Engineer: This site on the P/Homo B domain of Candida albicans kexin mixes exposed hydrophobic side chains with charges and backbone groups that need polar partners. How does a 64-residue helical minibinder cover such a surface?

The target sequence is VKPQAWYYSDIIEVNQTITTTPEQKAPSKRDSPQKIIHSSVNVSEKDLKIMNVERVEHITVKVNIDSTYRGRVGMRIISPTGVISDLATFRVNDASTRGFQNWTFMSVAHWGETGIGEWKVEVFVDDSKGDQVEINFKDWQFRIFGESID

The starting binder is SEERRRYAEAAREIHRIAAEHFGDDPEKMNRFNLGLNEVLEEMEGGDPLEAMERHIRAFEEAQQ

Analyst: Mostly with its first two helices, which lie across the target's strands and loops. Every structure and binding effect here is a computed prediction, not a measurement.

Engineer: Each mutant is compared with the parent sequence, the best design so far. What does N33S do in helix 2?

Analyst: Asn33 hydrogen-bonds to target Ser107 and the backbone of Met106 and Val108. Serine is predicted to impair binding severely. No reliable bound arrangement emerges, perhaps because serine is too short to bridge those partners.

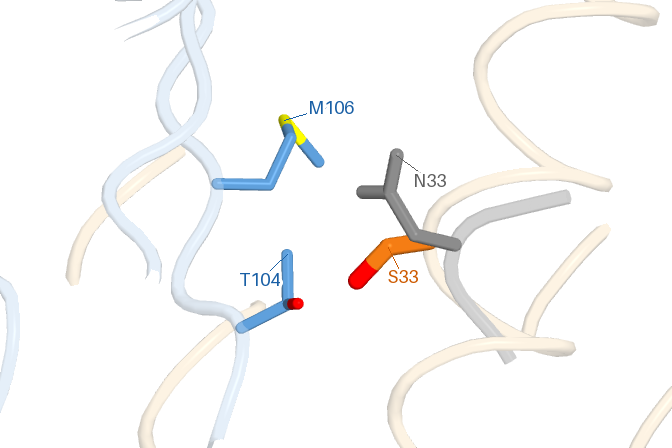
N33S near target Thr104 and Met106, with the old binder overlaid on the new pose, the old side chain gray, the new orange and target residues blue. The close-ups each come from a single predicted structure, whose polar contacts are dashed; the text goes by what most predictions agree on, which may be fewer bonds.

Engineer: And A11R, in helix 1?

Analyst: Ala11 sits against target His58 and Trp111. The modelled interaction gets much weaker, and the binder's placement becomes uncertain. There is probably no room for arginine.

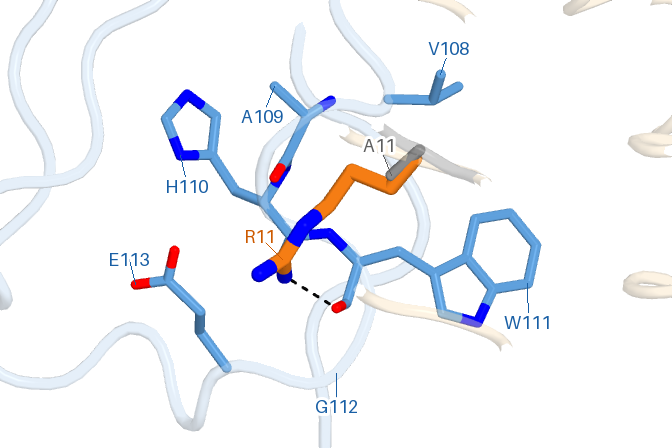
A11R near target Val108, Trp111 and Glu113, with the old binder overlaid on the new pose.

Engineer: What about R5V, N33M and L40H together?

Analyst: Arg5 touches target Val1 and Pro3, Asn33 makes those hydrogen bonds, and Leu40 covers target Phe105 and Met106. The combination is expected to hurt, and yields no trustworthy pose. Methionine cannot replace the amide's bonds, but any of these mutations could contribute.

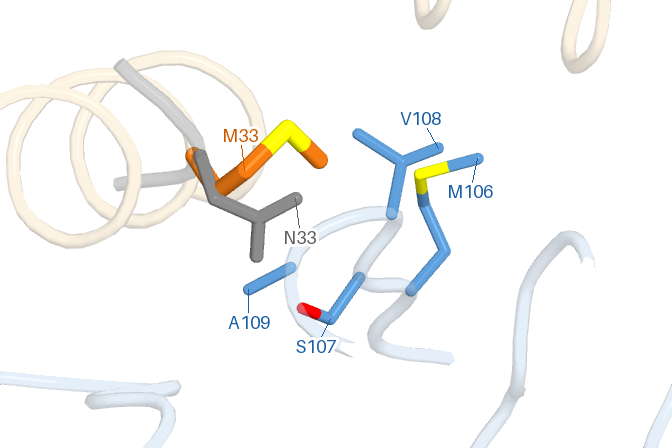
N33M beside target Met106, Ser107 and Val108.

Engineer: Binder Arg4 rests on target Trp6. What happens with R4K?

Analyst: Predicted binding is about the same, so the parent sequence stays. Lysine also lies against Trp6, suggesting that either long, positive side chain serves.

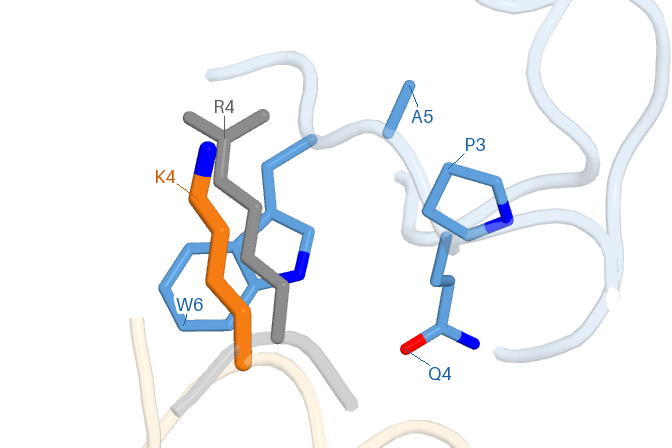
R4K near target Gln4 and Trp6.

Engineer: How do A8L, N30R and E41I fare together?

Analyst: Ala8 touches target Pro3 and Gln4, Asn30 hydrogen-bonds to target Asp86, and Glu41 meets target Trp103 and forms a salt bridge with Arg91. This mutant is predicted to improve binding greatly and becomes the parent sequence. Leu8 touches target Gln4, Arg30 pairs with target Asp86 and leans on Ile84, and Ile41 nestles among target Ala88, Arg91, Trp103 and Phe105. Hydrophobic burial and the new salt bridge may both contribute, though this comparison cannot separate them.

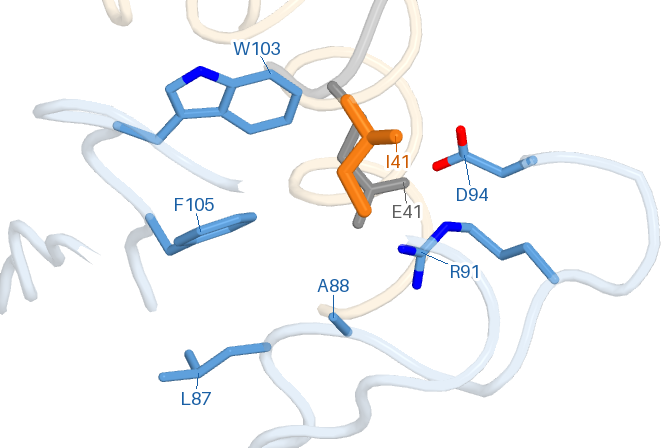
E41I among target Ala88, Arg91, Trp103 and Phe105.

Engineer: What about G46E, in the loop after helix 2?

Analyst: Gly46 has no lasting contact with the target. The modelled interaction gets weaker. Glutamate makes no lasting contact either, and mixed shifts elsewhere offer no clear explanation. The loop may prefer glycine's flexibility.

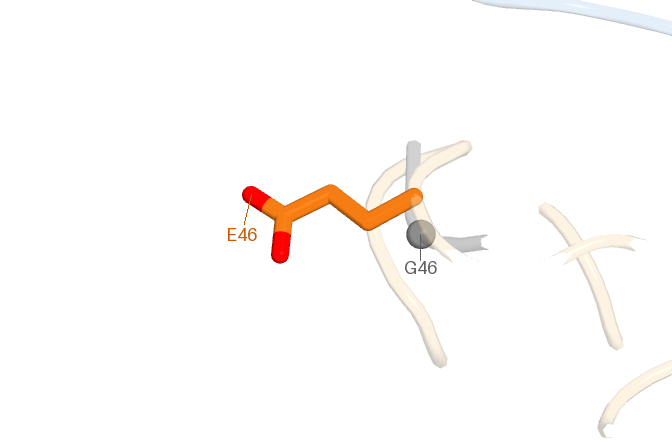
G46E, with no target residue near enough to draw.

Engineer: And N37M?

Analyst: Asn37 hydrogen-bonds to the target backbone at Asp86 and Met106, and touches Leu87 and Phe105. Methionine is expected to hurt badly, with no dependable pose. It would probably leave those backbone groups without a polar partner.

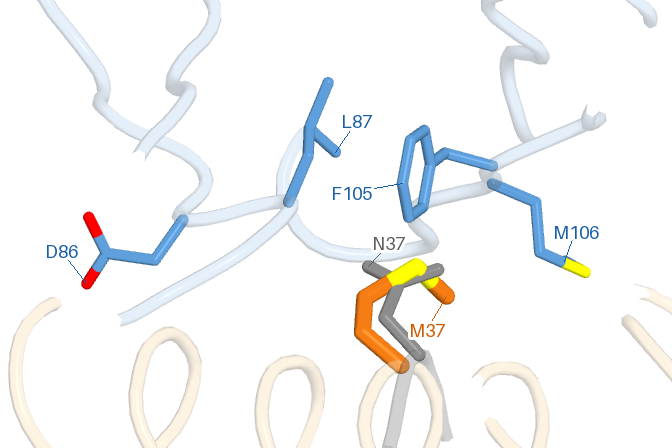
N37M beside target Asp86, Leu87, Phe105 and Met106.

Engineer: R12E reverses a charge. What follows?

Analyst: Arg12 forms a salt bridge with target Glu57, bonds to the Lys2 backbone and touches Trp111. Predicted binding hardly changes, and arginine stays. Glu12 sits near the like charge of target Glu57, but keeps Trp111 and hydrogen-bonds to Gln4, which may compensate.

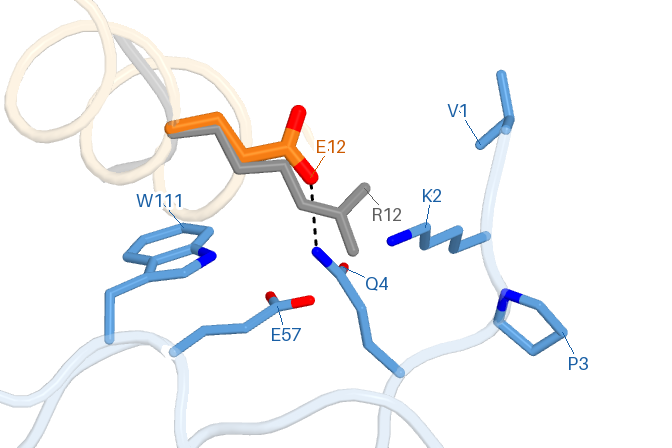
R12E near target Lys2, Gln4, Glu57 and Trp111.

Engineer: What of G45S, G46E and P48L combined?

Analyst: Gly45 grazes target Trp103, Gly46 has no regular partner, and Pro48 touches target Thr104. The modelled interaction holds roughly level, so none is kept. Ser45 meets target Trp103 and bonds to the Thr104 backbone, while Leu48 reaches target Met106. These contacts may offset the cost of G46E.

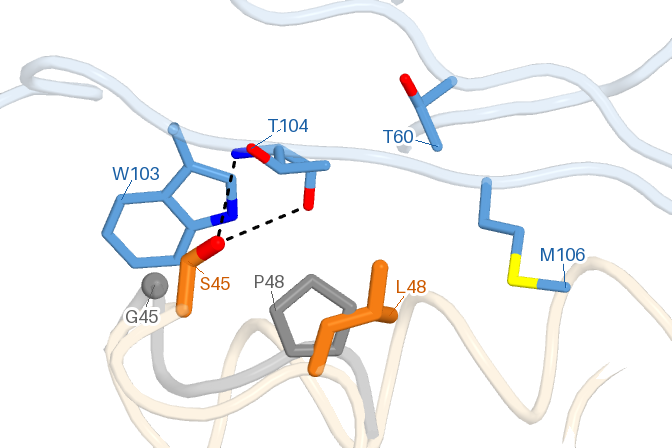
P48L and G45S near target Trp103, Thr104 and Met106.

Engineer: Binder Met29 touches target Ala109. How does M29V do?

Analyst: It is expected to help, and joins the parent sequence. Valine touches the same residue, so the contacts do not explain the gain. A compact side chain may lose less freedom on binding.

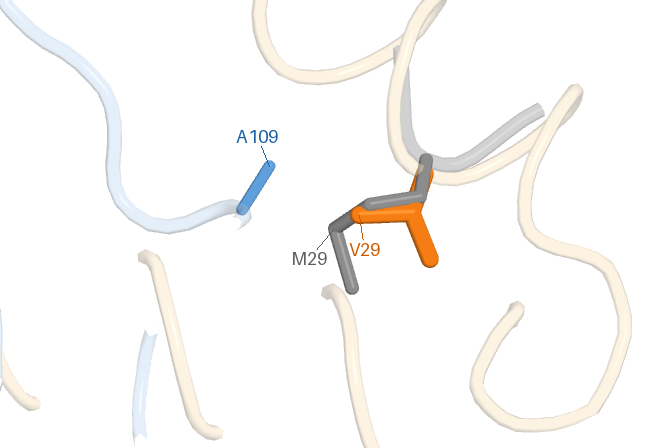
M29V beside target Ala109.

Engineer: And I41W?

Analyst: Ile41 occupies the patch around target Trp103 and Phe105. Tryptophan is predicted to impair binding sharply. It reaches target Arg70, Gly71 and Phe100 and hydrogen-bonds to Asp94, but loses Phe105, while binder Val29 leaves target Ala109. The large ring may shift the helix, outweighing its extra contacts.

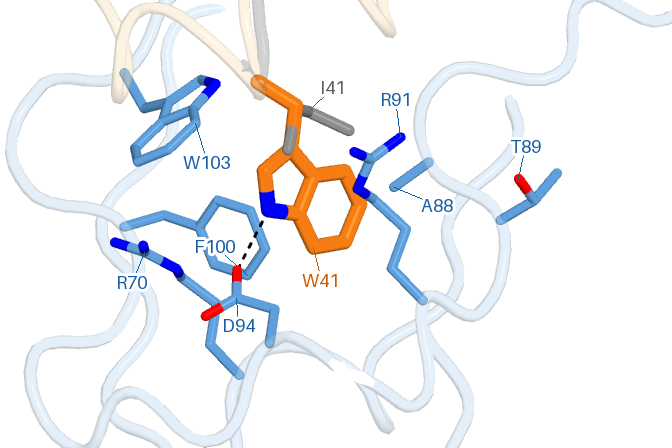
I41W among target Arg70, Arg91, Asp94, Phe100 and Trp103.

Engineer: Binder His15 lies against target Trp111. What does H15V do?

Analyst: The modelled interaction gets stronger, and the mutation is carried forward. Val15 touches both target Val108 and Trp111, and binder Tyr7 and Leu8 gain contacts with target Met106 and Phe145, respectively. A small nonpolar side chain plausibly seats helix 1 better.

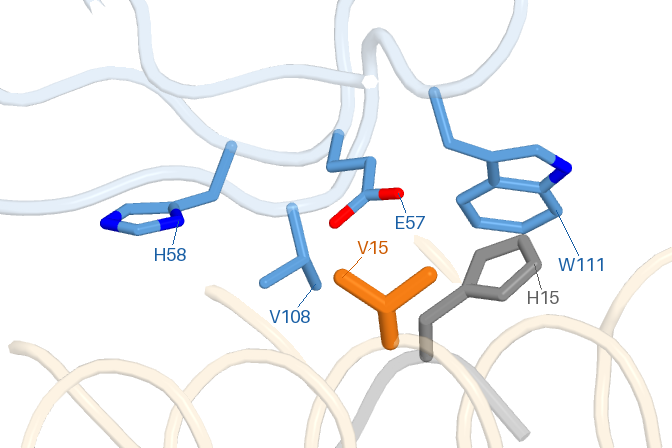
H15V near target Val108 and Trp111.

Engineer: Its neighbour Ile14 touches target Val108. What about I14V?

Analyst: That is predicted to improve binding slightly, and it enters the parent sequence. The same contact remains, so any benefit from a smaller side chain is an inference.

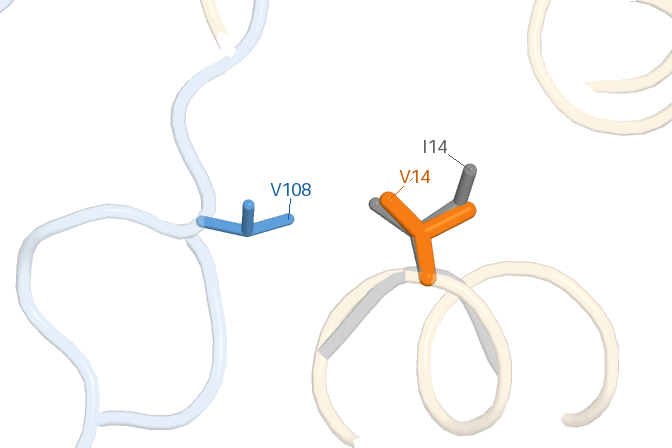
I14V beside target Val108.

Engineer: What happens with R30N, which restores the starting residue?

Analyst: Arg30 pairs with target Asp86 and touches Ile84, though it lies near the target's positive Arg76. The reversion is expected to hurt. Asn30 hydrogen-bonds to target Asp86, but the salt bridge goes, as do the bonds from binder Asn33 to target Ser107 and from binder Asn37 to the Asp86 backbone. Arginine seems worth the nearby repulsion.

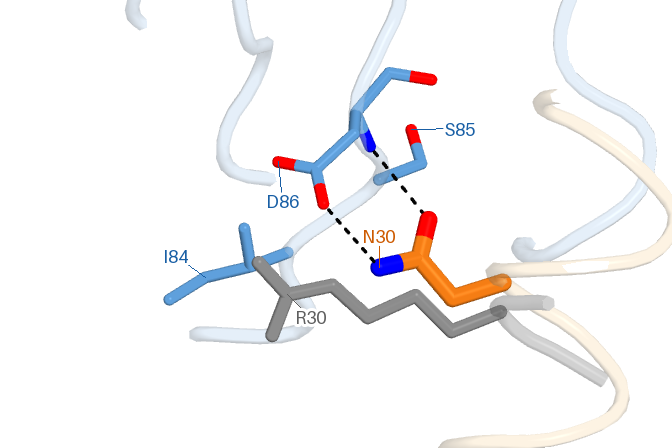
R30N near target Ile84, Ser85 and Asp86.

Engineer: And V14Y?

Analyst: Val14 rests on target Val108. With tyrosine, the modelled interaction gets far weaker. That contact survives, but binder Ala11, Ala19 and Asn33 lose links to target His58, Trp111 and Ser107, respectively. The ring probably crowds the interface, consistent with valine's slight edge over isoleucine.

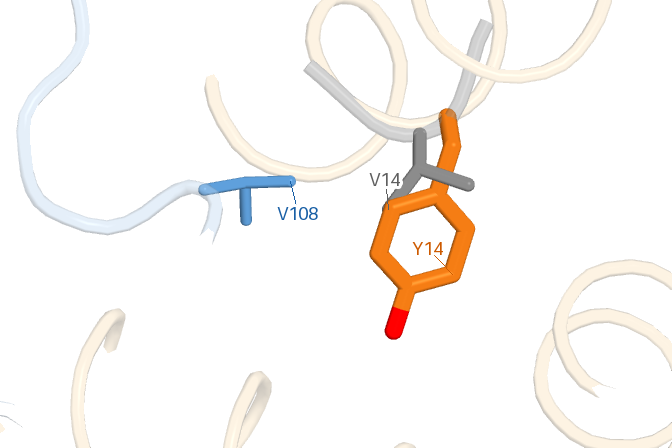
V14Y beside target Val108.

Engineer: Binder Phe32 also touches target Val108. How does F32M fare?

Analyst: It is predicted to impair binding greatly. Methionine still meets Val108, but binder Tyr7 loses target His58 and Met106. The phenyl ring may brace the helices in their binding arrangement.

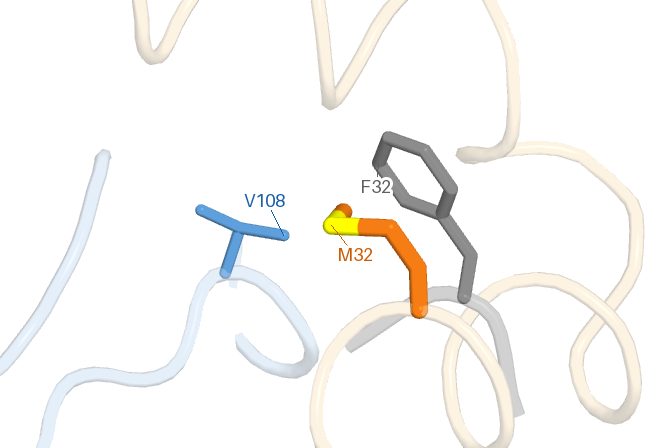
F32M beside target Val108.

Engineer: Which design comes out best overall?

Analyst: The one carrying A8L, I14V, H15V, M29V, N30R and E41I. Its predicted binding is far better than the starting binder's, and its interface is modelled with confidence.

Its sequence is SEERRRYLEAAREVVRIAAEHFGDDPEKVRRFNLGLNEVLIEMEGGDPLEAMERHIRAFEEAQQ

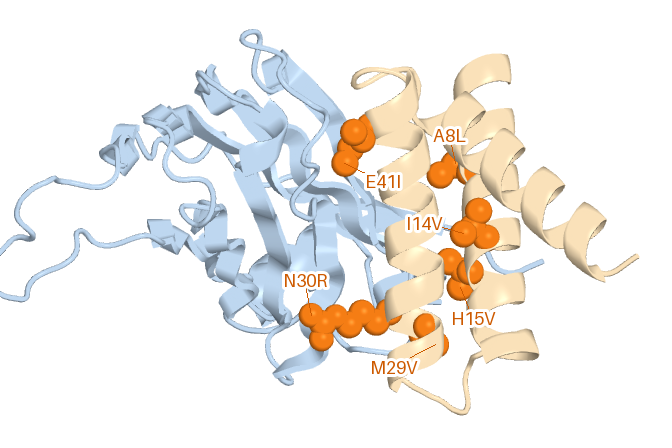
The final complex, with the target pale blue, the binder pale orange and side chains that differ from the start as orange spheres.

Engineer: So what does this target want from a binder?

Analyst: The predictions favor a polar centre, with binder Asn33 and Asn37 bonding to the target backbone around Met106, and Arg30 pairing with target Asp86. Around it they favor compact nonpolar side chains: Ala11 against target His58, and valines at binder positions 14, 15 and 29 over target Val108, Trp111 and Ala109. They also favor keeping aromatic Phe32, and isoleucine over tryptophan at position 41, beside target Trp103 and Phe105. Binder positions 4 and 12 appear more tolerant. The predictions argue against replacing the central asparagines, putting glutamate alone at 46, or adding bulk at 11, 14 or 41, even when the larger residue reaches more of the target.